User: The target is a YhcG N-terminal domain-containing protein from Bacteroidota, possibly just one domain of it: MDNRFTDIIQLIKQSRTNAIKAVNAELINLYWNTGEYISKKIEQSEWGDSVVTELANFIQKQEPEIKGFSDKNIWRMKQFYETYKDFPKLSPLVREISWTNNLLIFSRCKTIEEME

The starting design is a 71-residue minibinder: QSVVAMFLSLGMTEDDFVALFRELAEVEDAFLAEDDDEGGSSSAAARRRRLERQFDRVLRRWYRRHKARRQ

Structure prediction before any mutation:
Amino acid sequence: MDNRFTDIIQLIKQSRTNAIKAVNAELINLYWNTGEYISKKIEQSEWGDSVVTELANFIQKQEPEIKGFSDKNIWRMKQFYETYKDFPKLSPLVREISWTNNLLIFSRCKTIEEME
Amino acid sequence: QSVVAMFLSLGMTEDDFVALFRELAEVEDAFLAEDDDEGGSSSAAARRRRLERQFDRVLRRWYRRHKARRQ
């Protein structure tokens, strides 16, 4: 292997990793805030229980280029906020993990519970 | 039932959760640092399954540790 270019390769890889992390951080903040908003509106009886499906349909019709807001994913945003909102030391840390991997963690925990 | 509810039932404190999630974040950081240029689409699938196993290994270790400590 040619070692003359190790520093440049490391620069490229580090920059790509930083960009991915920045995008992940922005998406996590969006999903946390969306979940918080929906959770509070339902808790305050301002919105009904079907609002997640209604919001997903509204986004699909009015803003079809917005991706990632299926009714299942919106429900998971609400669950994400509600799960971690009361843990001020923990919530910043879970928000450093990408959305996809947070969902994976939930999936693996269900498996562990079943295997007890 | 959520990951938090499961581990709370085993007596984990918030500091325990912080330690658990630091380990999980380290697994993700290592995964992101590797990227997928090592061997094409079949290698990418193998990388993803390895990540899933690493998360599972961490979660099972913490579960067993706290289940054994539960009285």

Where does it sit?

Advisor: It covers a mostly helical site. Binder helix 1 lies against target T83, Y84, F106 and C109. Helix 2 crosses the target's hydrophobic L90, L93, V94 and I97, between K89 and K21. Helix 3 follows target N101, L104, R108, I112 and E116. Every structure and outcome here is a computed view of the interface, and none is a laboratory measurement.

User: What happens with S2Q and F21Q?

Advisor: This candidate scores below the start, which remains the running best. In binder helix 2, F21 rests against target Y84, L90, L93 and V94, whereas glutamine reaches only L90 and L93. Binder position 2, in the opening loop, makes little contact either way. A polar amide in a hydrophobic patch is the likely cost, though the mutations are not separated.

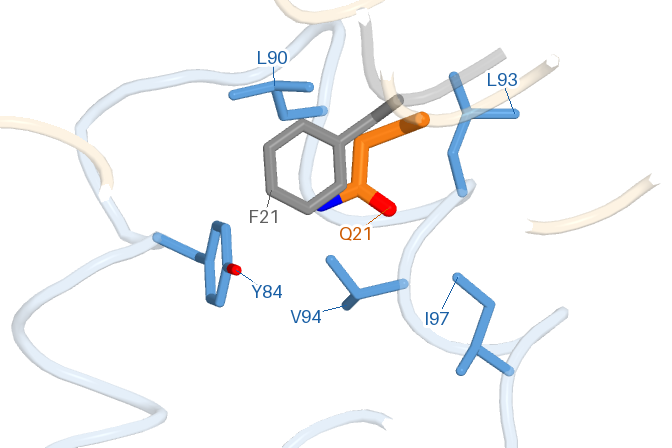
F21Q, with the old side chain gray, the new one orange, and target Y84, L90, L93, V94 and I97 blue. Each close-up shows one of several predicted models, with close polar atoms joined by dashes; only those that persist from model to model count as bonds in the text.

User: And V3I with R60L?

Advisor: The pair is a predicted gain and is carried forward. In binder helix 1, position 3 keeps target C109 but leaves F106, which binder S2 now touches. In helix 3, L60 meets target I112 and M115, as arginine did. Leucine plausibly suits those nonpolar neighbors better, but neither mutation can take the credit alone.

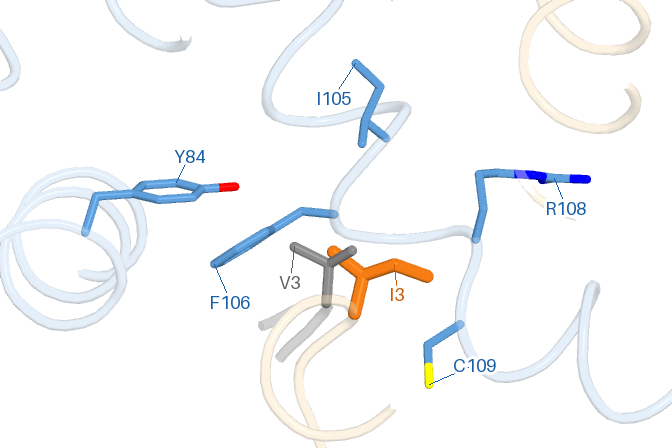
V3I beside target I105, F106, R108 and C109.

User: What does S2H do?

Advisor: It comes out ahead in the prediction and joins the running best. Both serine and histidine touch target F106, while binder F21 loses contact with target Y84 in this model. The larger side chain may cover the F106 ring better, although the contacts alone do not explain the gain.

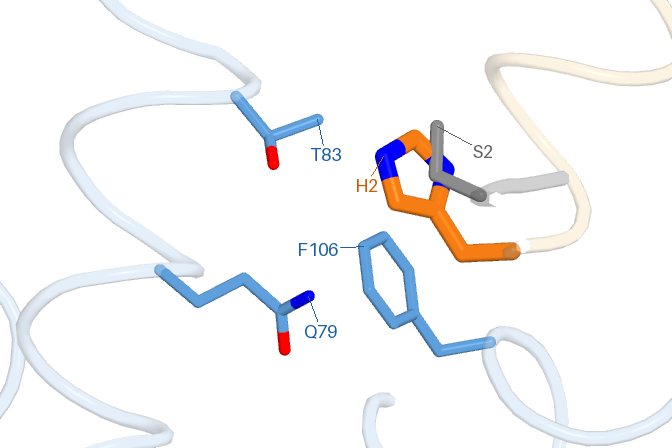
S2H with target Q79, T83 and F106.

User: How about A25L and F55M?

Advisor: Together they are computed to be favorable, and both are kept. In binder helix 2, A25 touches only target I97, and leucine extends to E96 as well. In helix 3, methionine retains phenylalanine's contacts with target N101, L104 and I105. Fuller packing at 25 or a more adaptable chain at 55 could be responsible.

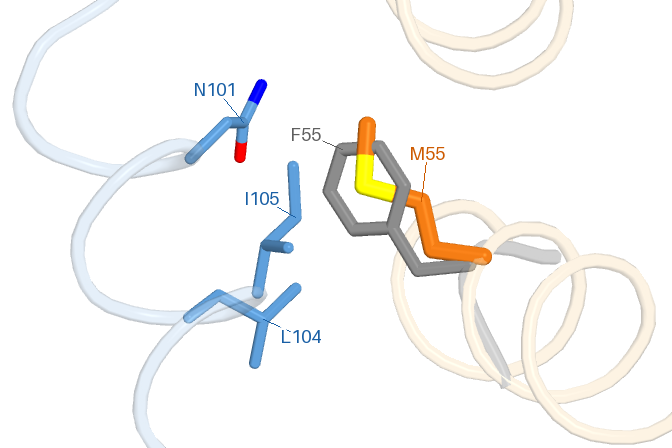
F55M against target N101, L104 and I105.

User: What about D29N?

Advisor: The prediction is about level, so the running best keeps D29. This helix 2 aspartate forms a salt bridge with target K21, which neutral asparagine only grazes. That charge pair seems to contribute little, as is common when water competes for both partners.

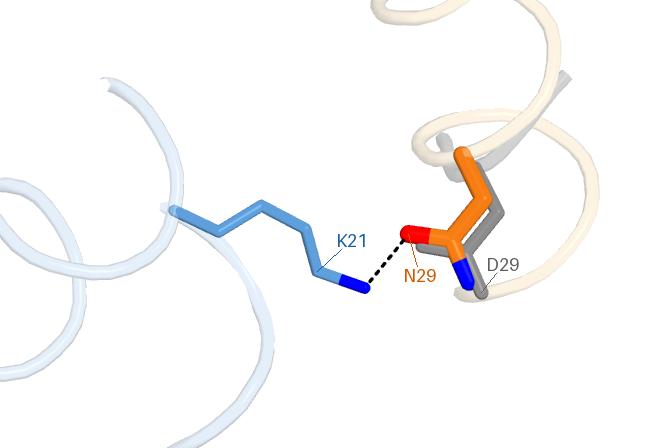
D29N near target K21.

User: How do L32F and Y63R fare?

Advisor: They bring a large predicted loss and are dropped. Binder L32, in helix 2, touches target I20 and K21 and hydrogen-bonds through its backbone to T17. Phenylalanine keeps I20 but trades the others for target S98. In helix 3, R63 retains tyrosine's contacts with target I112 and E116, adding a hydrogen bond to the I112 backbone and a salt bridge to E116. Elsewhere, binder I3 loses a backbone hydrogen bond to target F106 that it has in the running best. The bulky ring may shift the binder, but either mutation could be at fault.

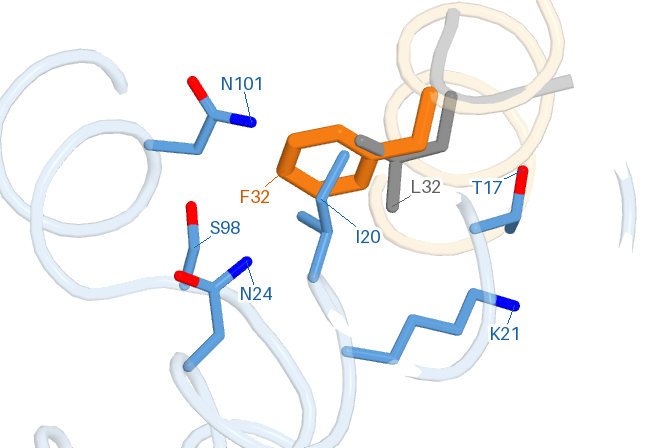
L32F among target T17, I20, K21 and S98.

User: What comes of D56Y?

Advisor: There is little predicted change, and D56 stays. On binder helix 3, aspartate pairs with target R108 and touches M115, while tyrosine lies against R108 and I112. Binder E52 takes over the salt bridge to R108, which may compensate. The binder's I3 backbone bond also disappears here, without an evident net cost.

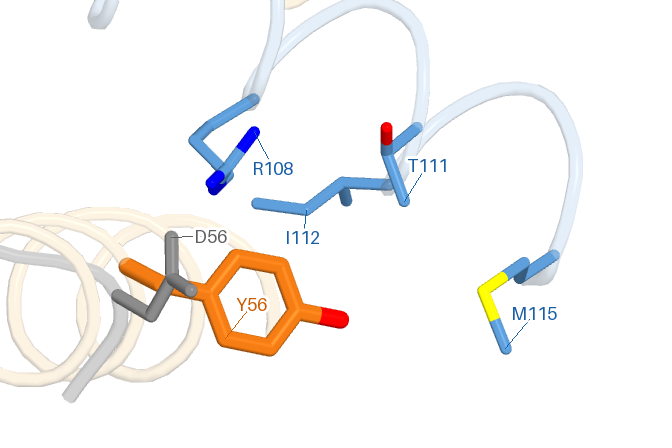
D56Y with target R108, T111, I112 and M115.

User: And I3A with D35G?

Advisor: This candidate roughly ties with the running best and is not adopted. Binder I3 at this stage touches target I105, F106, R108 and C109. Alanine keeps only F106 and C109, without the backbone bond. Glycine removes the salt bridge from binder loop residue D35 to target K13. Binder M6 picks up target I112, but the contacts do not really explain why so much trimming is tolerated.

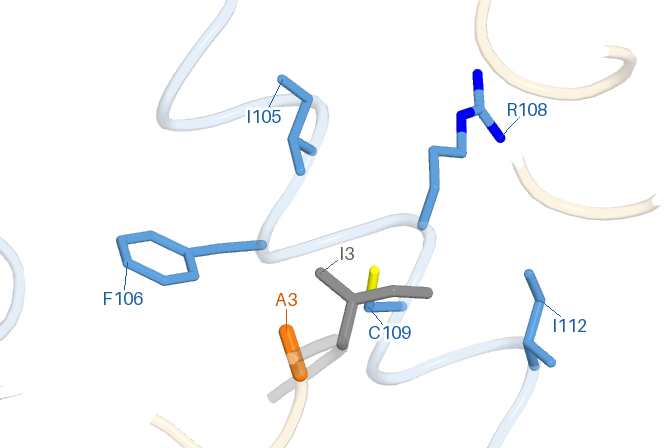
I3A beside target I105, F106, R108 and C109.

User: What is the effect of L25M?

Advisor: It is predicted to bind more weakly, so leucine stays. Methionine keeps target E96 and I97 and even adds L93. Touching more residues need not mean fitting better, and a flexible chain may cost more to hold in place here.

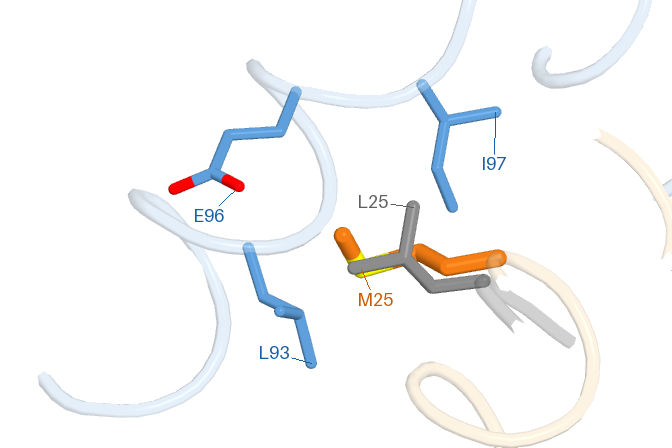
L25M against target L93, E96 and I97.

User: How about L8I and L24Y?

Advisor: The pair is computed to be unfavorable and is set aside. In binder helix 1, L8 leans on target F87, which isoleucine hardly reaches. In helix 2, both leucine and tyrosine at 24 contact target I105. Binder I3 also lets go of target F106 and R108. Altered branching or added bulk may unsettle helix 1.

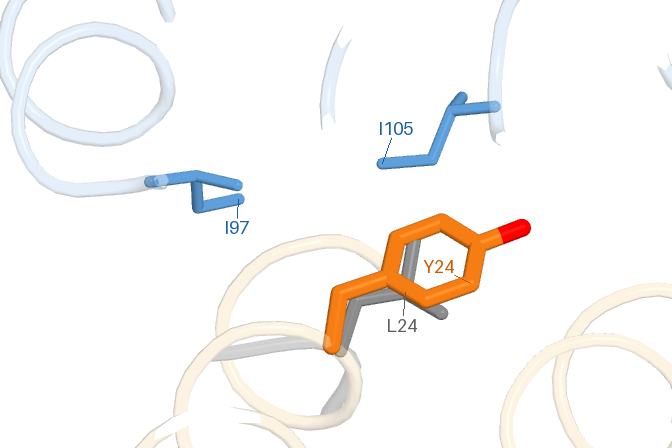
L24Y with target I97 and I105.

User: What happens with E14S and R48Y?

Advisor: This candidate scores far below the running best, which stands. Binder E14, in helix 2, lies against target F87 and K89 and hydrogen-bonds to the backbone of K89 and L90. The short serine merely brushes K89. Binder R48, in helix 3, hydrogen-bonds to target N101, while tyrosine finds no lasting partner. Losing these polar anchors probably explains the drop, though their shares are unknown.

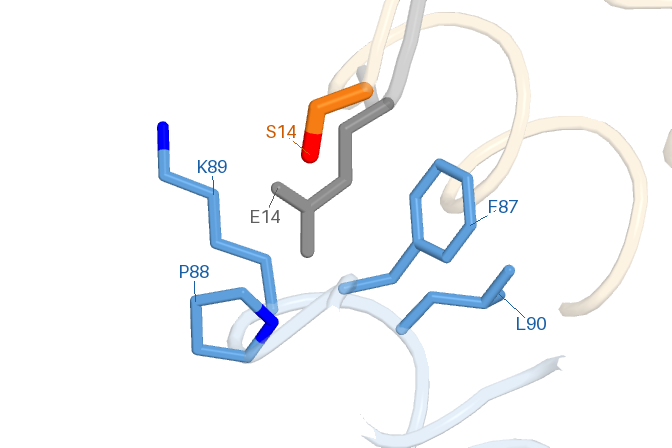
E14S beside target F87, P88, K89 and L90.

User: What does H2N do?

Advisor: It is essentially neutral in the prediction, and H2 is retained. Asparagine touches target F106 just as histidine does, suggesting that this position does not require a ring.

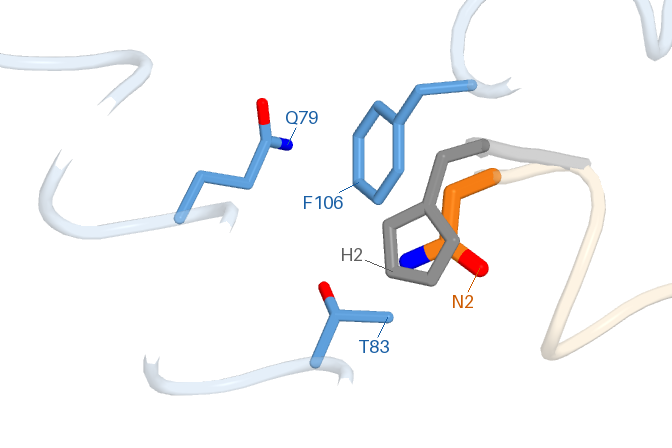
H2N near target Q79, T83 and F106.

User: And L25V?

Advisor: It comes out behind in the prediction and is discarded. Valine still touches target E96 and I97, but binder E28 loses its packing against target S98. Valine is shorter and less suited to helices than leucine. Since methionine also falls behind, shape appears to matter here beyond hydrophobicity.

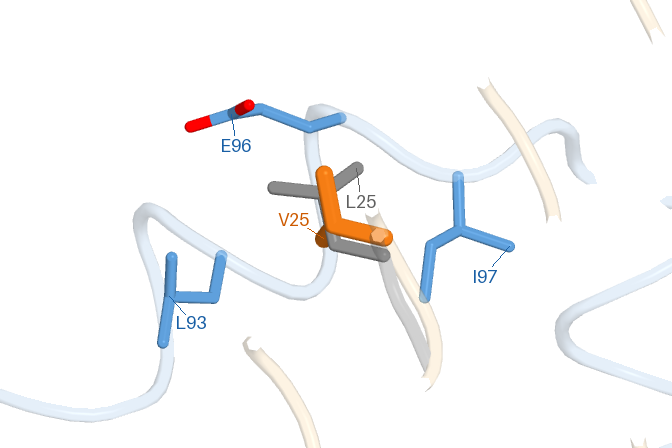
L25V against target L93, E96 and I97.

User: How do Q1F and H2N fare together?

Advisor: They give a predicted loss, leaving the running best unchanged. Binder Q1 scarcely meets target C109, whereas phenylalanine settles against C109, K110 and E113. However, binder N2 leaves target F106 and only skims T83, and binder I3 loses its backbone bond along with target I105 and R108. Because H2N alone is neutral, Q1F or the combination probably pulls this end out of position.

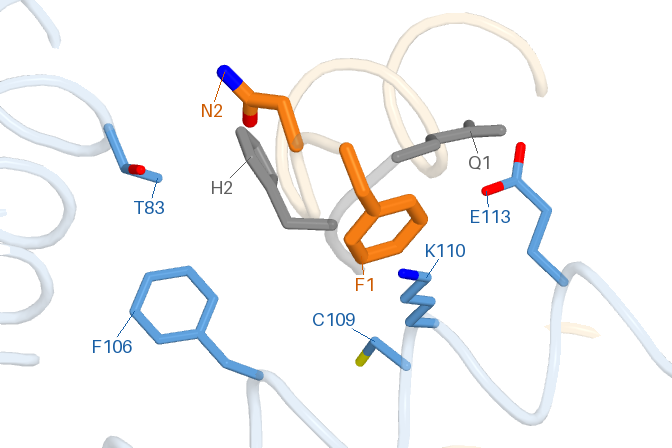
Q1F and H2N, with the old binder laid onto the new pose, near target T83, F106, C109, K110 and E113.

User: What about L24P?

Advisor: It is computed to be strongly unfavorable, and L24 remains. Leucine contacts target I105, but the proline variant cannot be placed reliably, so its contacts are unknown. Proline lacks the backbone NH needed for helical hydrogen bonding and likely disrupts binder helix 2.

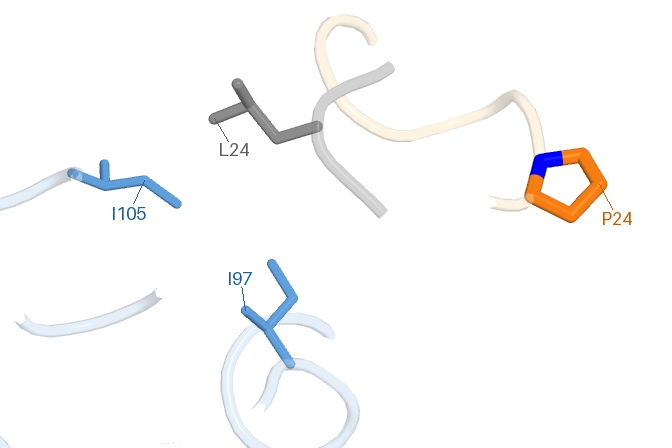
L24P, with the variant laid onto the earlier design's pose, beside target I97 and I105.

User: What comes of H2N with I3F?

Advisor: The pair scores below the running best and is not kept. Binder F3 retains target I105, F106 and C109 but loses R108 and the backbone bond. Binder N2 slips off target F106 to graze C109, and binder L8 and M55 lose target F87 and I105, respectively. With H2N neutral alone and alanine tolerated at 3 alongside D35G, crowding by the ring is a reasonable inference.

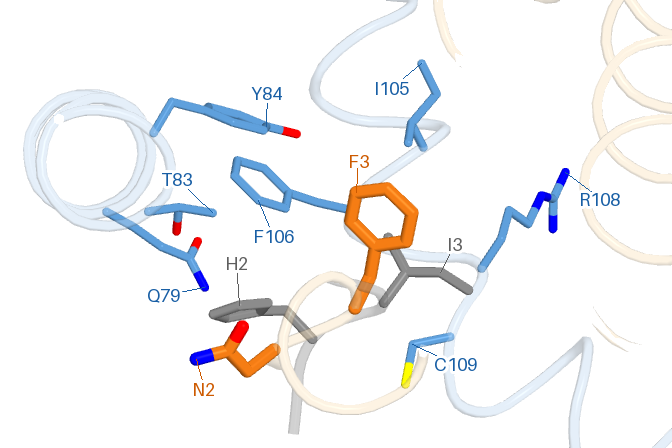
I3F and H2N among target T83, I105, F106, R108 and C109.

User: Which design is best overall?

Advisor: The one carrying S2H, V3I, A25L, F55M and R60L. It scores far above the start, and its interface is predicted with confidence: QHIVAMFLSLGMTEDDFVALFRELLEVEDAFLAEDDDEGGSSSAAARRRRLERQMDRVLLRWYRRHKARRQ

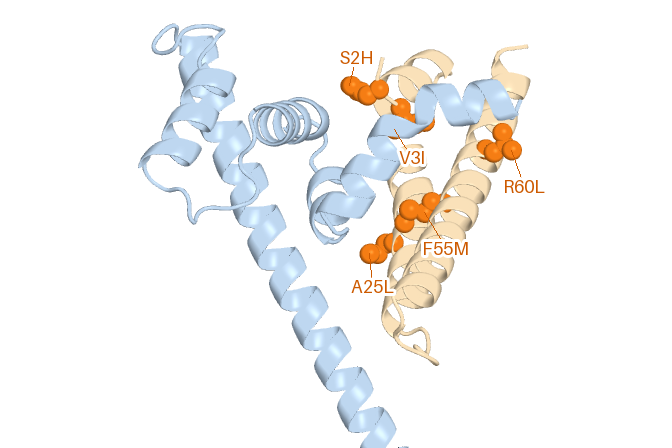
The whole final complex, with the target pale blue, the binder pale orange and the side chains that differ from the start as orange spheres.

User: What does this target want from a binder?

Advisor: The predictions favor a hydrophobic center on binder helix 2, with aromatic F21 against target Y84, L90, L93, V94 and I105, L24 against target I105, and leucine at 25 against target E96 and I97. On helix 3, nonpolar M55 and L60 cover target L104, I105, I112 and M115, though each arrives with a partner mutation.

Around that center, they favor keeping long polar side chains at binder E14 and R48, judged as a pair, to reach the target's K89 and L90 backbone and N101. Binder E28 hydrogen-bonds to target S98 and N101 but is never varied. The salt bridges from binder D29, D35 and D56 look more dispensable. Near target F106, histidine or asparagine suits binder position 2, and a modest aliphatic residue suits position 3.

The predictions argue against proline at binder position 24 and methionine or valine at 25. Less directly, paired mutations warn against a polar residue at 21 and added aromatic bulk at 1, 3, 24 or 32.